Side-chain replacements in a minibinder against a DUF3088 protein

An exposed strand flanked by loops poses a mixed chemical problem: a binder must satisfy backbone groups, cover nonpolar side chains and accommodate charges that water already solvates well. The site on this target, a DUF3088 domain-containing protein from Verrucomicrobiota, presented all of these features to a 94-residue minibinder.

Target sequence: MNRDHLYIIKSGFQHEGHGPYYCPGCAEMVGLLEFYPELKEHVEIHWVDFARPRPELVELLGAENQSCPVLVLAAAPANLPSGLIIHSAHGRSFIEGTREIGLYLAHVRGTGRPFPP

Starting binder sequence: GDEIVGEYDASGIEWARELIEEAEEELESRGIKESISASVLEKKSGAEYIRFFLQLKSEDGRVAQMSIRAPLSDEEKARRNMEDLVELAEEFLR

Predicted starting complex, target first:
């Protein structure tokens, strides 16, 4: 794995007979990549279906770690912003959550930061 | 989704306590004297996961929070993931 892998839910999904929906946190990640297209040199996008199980994530991280968006790191992080939780499973490090991923990428790649809540 | 609906202390789980002790000894052998905490997360489905948590502070003042999870029924996965956490902790402090 030469780049970090960003897992994003495909838009247009149905849930309980209703839809189409999109994942707002995933949409925010797509927007980030539009604002900072240079991130694509370091981040590879992987699209997954909304429905669980999400087989790529189950294989990669285990059934207990299927939340999206999630950034699976290419290597163990040596330079981390303070206060972020880094998760580990199956020998891989990953960051969960839209805001958390944005803060990480701002720190390591020099993008703008997510605006405070 | 399968939301977390409960969280409680893992201190009553003997294998988890043993794993923490072993991991803390390994960290200490590497010069890292920090405590690992654990809790059980209960999902709406009834599934239970154990989460181990570690906080570190580097000499230059950076703070890291590190976590692993495993199904409560899967001690072997928890042990493998804990090895990852120990390695990550050492790497962070280098």
């Amino acid at each position: 794995m030469n780049r970090d892998h960003l897992y994003i839910i495909k838009s247009g999904f149905q849930h309980e007979g209703h839809g189409p929906y999109y994942c707002p946190g995933c949409a925010e990640m797509v927007g980030l990549l539009e604002f900072y297209p240079e991130l694509k040199e370091h981040v590879e996008i992987h699209w997954v279906d909304f429905a669980r199980p999400r087989p790529e994530l189950v294989e990669l991280l285990g059934a207990e770690n299927q939340s999206c968006p999630v950034l699976v790191l290419a290597a163990a992080p040596a330079n981390l912003p303070s206060g972020l939780i880094i998760h580990s499973a199956h020998g891989r490090s990953f960051i969960e959550g839209t805001r958390e991923i944005g803060l990480y990428l701002a720190h390591v790649r020099g993008t703008g930061r997510p605006f405070p809540p | 989704g399968d939301e977390i609906v409960g969280e409680y202390d893992a201190s009553g789980i003997e294998w988890a306590r043993e794993l923490i002790e072993e991991a803390e000894e390994e960290l200490e052998s590497r010069g890292i004297k920090e405590s690992i905490s654990a809790s059980v997360l209960e999902k709406k489905s009834g599934a239970e996961y154990i989460r181990f948590f570690l906080q570190l502070k580097s000499e230059d003042g950076r703070v890291a929070q590190m976590s692993i999870r495993a199904p409560l029924s899967d001690e072997e996965k928890a042990r493998r993931n804990m090895e990852d956490l120990v390695e990550l902790a050492e790497e962070f402090l280098r």

All structures described here were computed models of the complex, and all binding outcomes were predictions drawn from them rather than measurements. Each step was made on, and compared with, the best design up to that point, called the working design. Target residues are labeled as such, and all others belong to the binder.

Step 1. N81E/D84T changed two residues in helix 2. N81 had rested on target A89 and hydrogen-bonded to the backbone of target H90, while D84 had bonded to the backbone of target G91. The prediction suggested that the pair left the binder about equally potent, and it was not kept. E81 retained both contacts but lay near the like charge of target E64, and T84 bonded to target S88 and touched target G91. Gains and costs may have canceled.

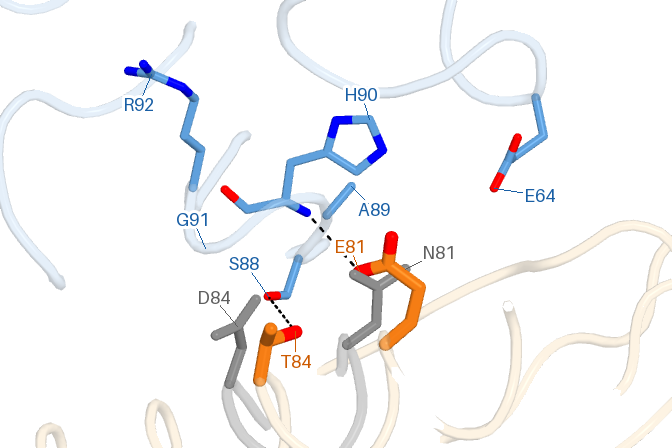
N81E/D84T near target E64, S88, A89, H90 and G91, with old side chains gray, new ones orange and target residues blue. In every panel, a dashed line is a polar contact in that particular model; the discussion ignores those that don't recur across predictions.

Step 2. Q65W replaced a strand 4 glutamine that lay against target I85 and paired its backbone with target I86. The replacement was predicted to be roughly neutral for binding and was set aside. W65 kept those contacts, reached target G83 and added a backbone bond to target L84, while S67 met target H87. The added contacts brought no evident benefit.

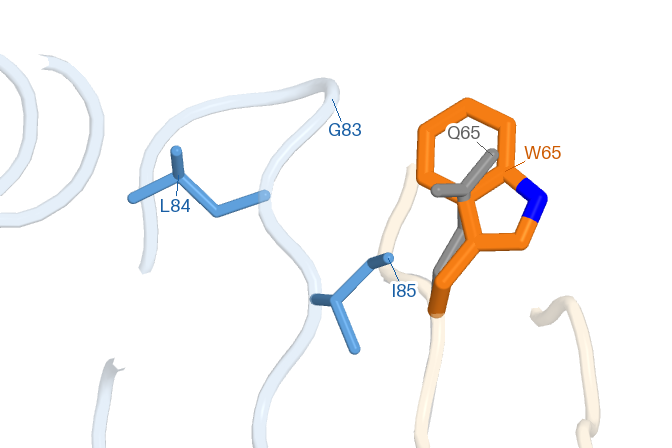
Q65W with target G83, L84 and I85.

Step 3. V63I/D84R altered a strand 4 valine with no lasting target contact and the aspartate bonded to target G91. Following these replacements, the modeled complex showed greatly impaired binding, and both were dropped. The binder could not be placed reliably. A long, positive arginine may have fitted poorly beside the target loop, but neither replacement was tested alone.

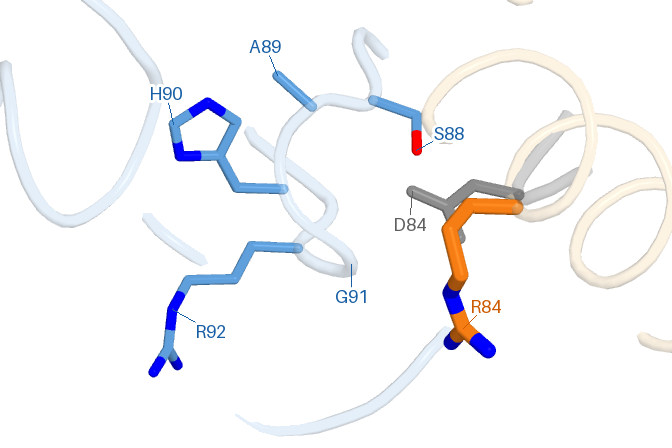
D84R with target S88, A89, H90, G91 and R92.

Step 4. L88N put an amide in place of a helix 2 leucine that touched target I86. When binding was computed, the change neither helped nor hurt appreciably, so leucine stayed. N88 hydrogen-bonded to target S88 and S93, which perhaps compensated for the lost nonpolar contact.

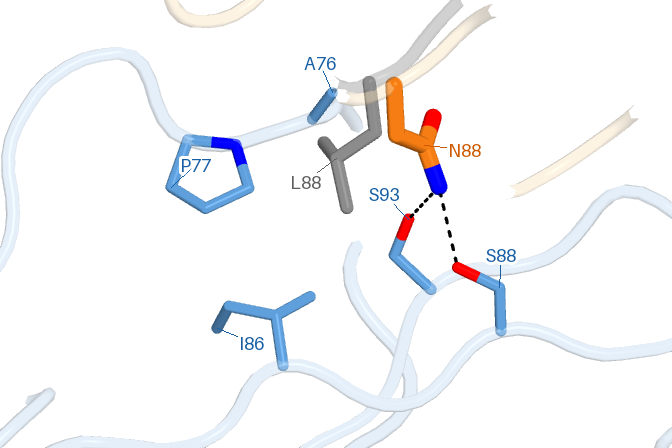
L88N with target A76, I86, S88 and S93.

Step 5. Q65P changed the glutamine lying along target I85 and I86. In this mutant, predicted binding was sharply diminished, and glutamine remained. P65 touched target G83, L84 and I85 and still made a backbone bond to target I86, so lost contacts did not explain the result. Unlike glutamine and tryptophan, proline lacks a backbone NH and suits strands poorly, so it probably strained strand 4.

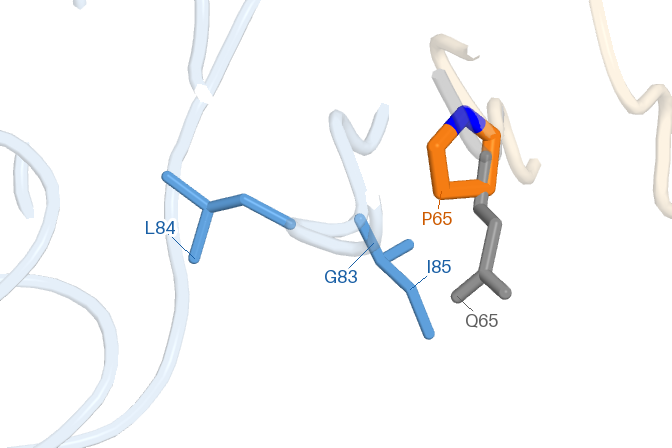
Q65P with target G83, L84 and I85.

Step 6. I68V shortened a strand 4 residue resting on target S88. Modeling suggested a binder of similar potency, and the working design was unchanged. Valine still reached target S88, so the extra carbon of isoleucine seemed dispensable.

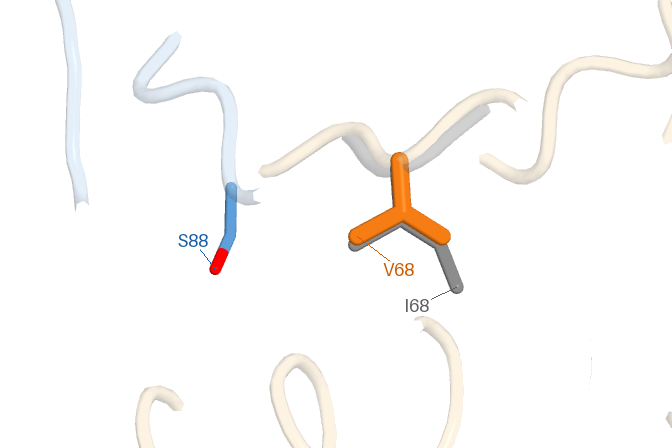
I68V with target S88.

Step 7. P71R replaced a strand 4 proline that only grazed target E64. The computed effect on binding was about neutral, and arginine was not adopted. R71 found no persistent partner, a reminder that opposite charges near each other need not form a salt bridge.

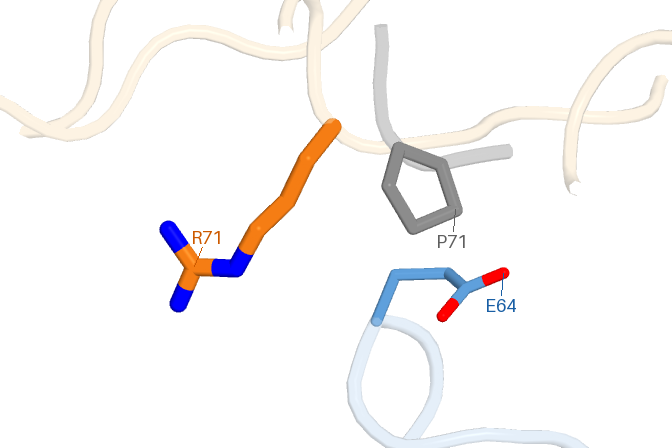
P71R with target E64.

Step 8. V63H placed histidine where valine had made no regular contact with the target. After the replacement, the complex showed essentially unchanged predicted binding, and valine was retained. H63 touched and hydrogen-bonded to target S82, and P71 settled against target E64. The new bond may only have repaid the cost of displacing water.

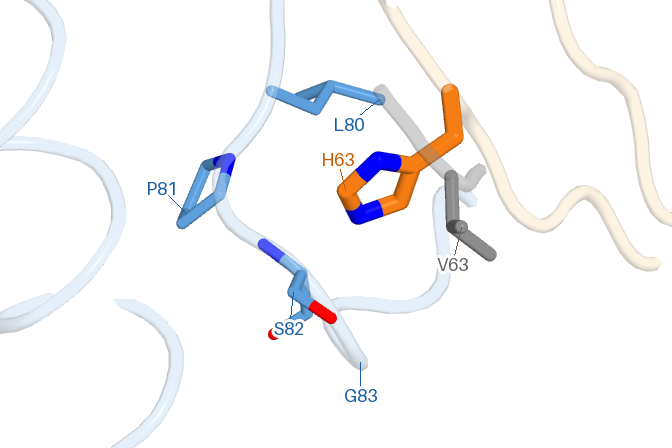
V63H with target L80, P81, S82 and G83.

Step 9. R62K/I68E changed two strand 4 residues, an arginine that brushed target A78 and the isoleucine on target S88. Evaluated together, they hurt predicted binding severely and were discarded. No dependable arrangement of the complex emerged. Since position 68 had tolerated nonpolar valine, burying a charge there was a plausible cause, although R62K could not be excluded.

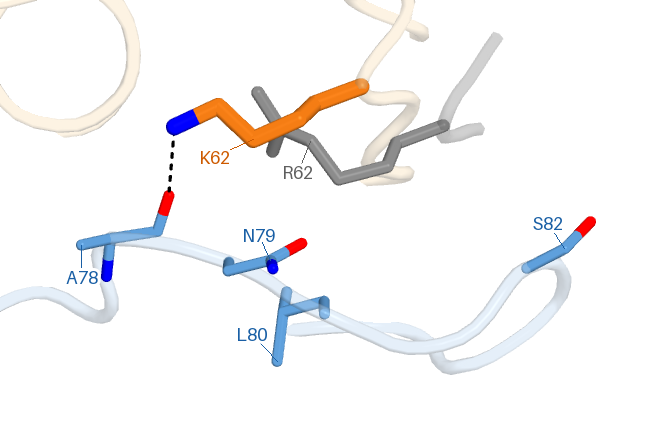
R62K with target A78, N79, L80 and S82.

Step 10. K77L replaced a helix 2 lysine that formed a salt bridge with target E64. The mutant's computed binding was greatly diminished, so lysine stayed. Leucine scarcely reached target E64, and leaving that carboxylate without its positive partner probably accounted for the loss.

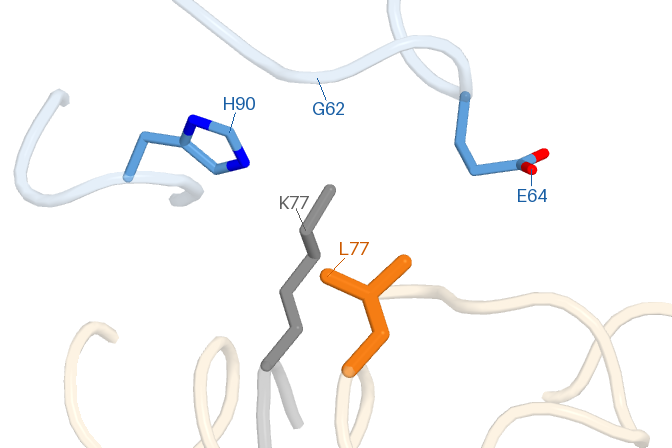
K77L with target G62, E64 and H90.

Step 11. F92Y added a hydroxyl to a helix 2 phenylalanine that had no sustained target contact. The prediction suggested that this made the binder more potent, and F92Y entered the working design. Y92 lay against target A78, N79 and L80. Its polar tip may have let the ring settle on this partly exposed loop, extending the interface.

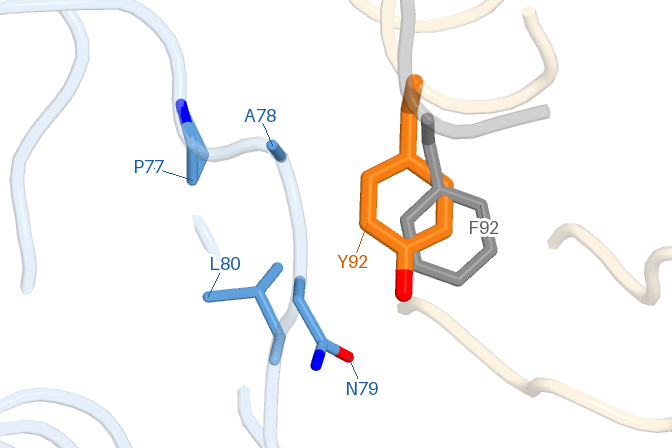
F92Y with target P77, A78, N79 and L80.

Step 12. R69W replaced a strand 4 arginine that hydrogen-bonded to target N65 and formed a salt bridge with target E96. It was predicted to be highly detrimental to binding and was rejected. The model gave no trustworthy placement for the binder. A bulky, uncharged ring presumably could not stand in for arginine in this polar, acidic patch.

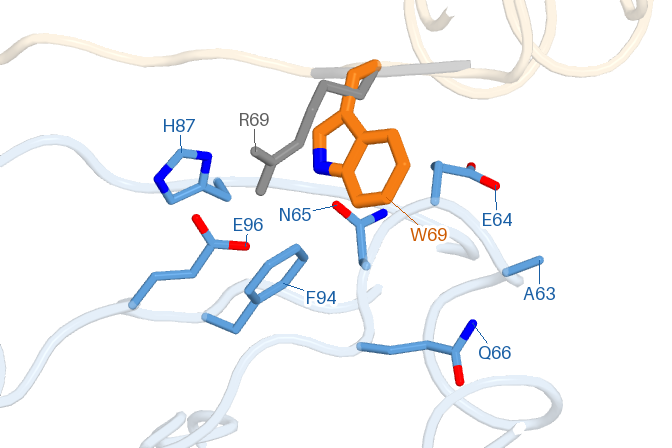
R69W, overlaid on the earlier design's pose, with target E64, N65, H87, F94 and E96.

Step 13. R69N/N81I changed that same arginine and the asparagine contacting target A89 and H90. With both replacements, the modeled complex showed severely impaired binding, and neither was kept. The binder's position was again uncertain. Loss of the charge at position 69 would fit both this result and step 12, but isoleucine also removed the side-chain hydrogen bonding at position 81.

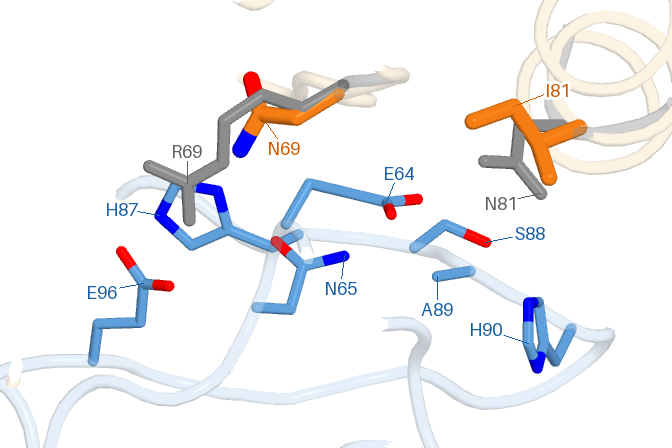
R69N/N81I, overlaid on the earlier design's pose, with target N65, A89, H90 and E96.

Step 14. E91D shortened a helix 2 glutamate in marginal contact with target A76. On evaluation it made little difference to predicted binding, and glutamate remained. D91 had no consistent target contact, suggesting that the original touch contributed little.

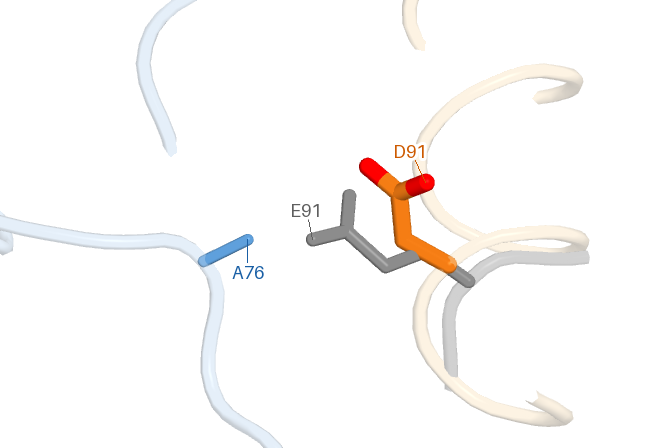
E91D with target A76.

Step 15. N81D introduced a charge at the residue that rested on target A89 and bonded to the backbone of target H90. The mutant's predicted binding was enhanced, and N81D joined F92Y in the working design. D81 kept both contacts, though it sat near the negative target E64. Elsewhere, K77 gained packing against target H90, D84 against target G91 and L88 against target A76. Helix 2 may therefore have seated more closely. The longer glutamate had brought no gain in step 1, but that was alongside D84T and before F92Y.

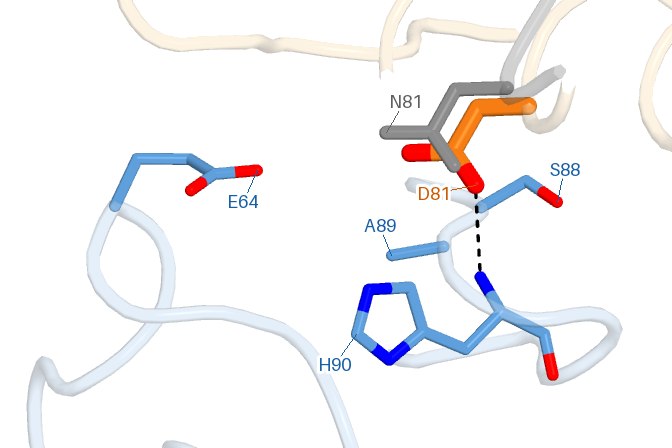
N81D with target E64, S88, A89 and H90.

Step 16. P71K/L85T replaced the proline, by then resting on target E64, and a helix 2 leucine that only skimmed target S88. Modeling suggested a far more potent binder, and both replacements were carried forward. K71 lay against target E64 and bonded to it through the binder's backbone, while T85 touched and hydrogen-bonded to target S88. M66 gained contact with target I86 and Y92 with target A76, whereas Q65 lost its packing on target G83 and I68 its packing on target S88. D74 took over from D81 as the acid close to target E64. Removing proline may have freed a backbone NH, and threonine offered a hydroxyl suited to serine, but the credit could not be divided.

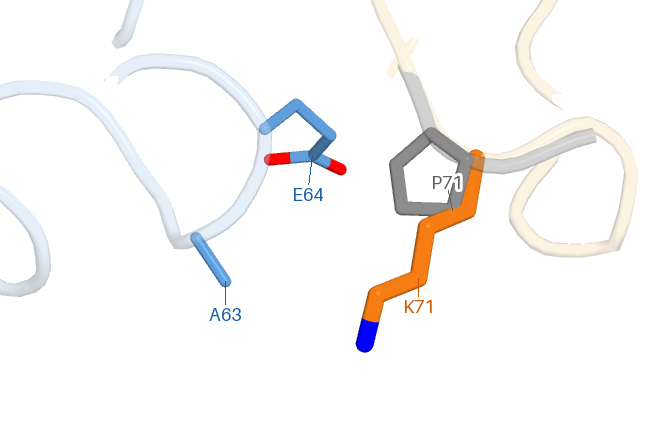
P71K with target A63 and E64.

Step 17. K77E reversed the charge of the lysine that touched target E64 and H90 and formed a salt bridge with the former. The computed effect was strongly detrimental to binding, and lysine was retained. E77 bonded to target H90 and S67 met target H87, but the new acid sat near target E64, which lost its contacts with K71 and its closeness to D74. Together with K77L, this pointed to a need for positive charge at position 77.

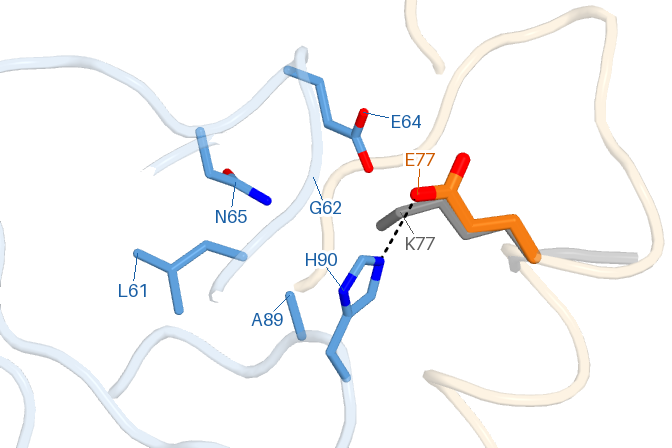
K77E with target E64, N65, A89 and H90.

Step 18. K71Y replaced the lysine that lay against target E64 and bonded to it through the main chain. Following the change, the complex showed about the same predicted binding, and lysine stayed. Y71 preserved both interactions and also touched target A63. The backbone thus seemed to matter more than the charge. Arginine had made no such bond in step 7, so it may have depended on the other replacements adopted since.

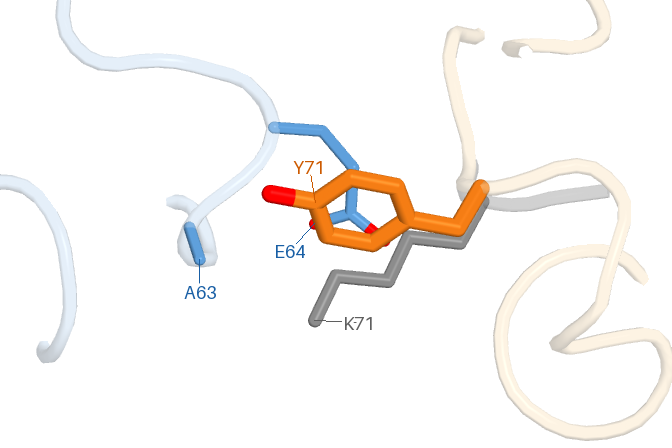
K71Y with target A63 and E64.

The best design overall carried P71K/N81D/L85T/F92Y. It was predicted to bind far better than the starting design, and its interface was modeled with confidence.

Final binder sequence: GDEIVGEYDASGIEWARELIEEAEEELESRGIKESISASVLEKKSGAEYIRFFLQLKSEDGRVAQMSIRAKLSDEEKARRDMEDTVELAEEYLR

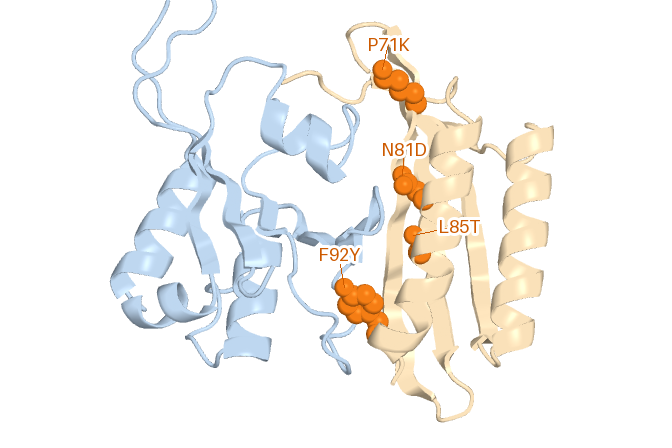
The whole final complex, with the target pale blue, the binder pale orange and side chains that differ from the start as orange spheres.

For this target, the predictions favored a binder strand paired through positions 65 and 67 with the backbone of target I86 and S88, with F53 and M66 covering target I85 and I86. They also favored positive side chains facing the target's acids, arginine at 69 for target E96 and lysine at 77 for target E64. Along helix 2, they preferred aspartate at 81 beside target A89 and H90, and tyrosine at 92, which finally lay against target A76, L80 and I86 and bonded to target S93. Threonine at 85, bonding to target S88, was favored jointly with lysine or tyrosine at 71, whose backbone engaged target E64.

The predictions argued against proline at 65 and against removing the positive charge at 69 or 77. Glutamate at 68, isoleucine at 81 and arginine at 84 were also suspect, though each appeared only in a pair. Extra contacts at 63, 65 and 88 left predicted binding about where it was.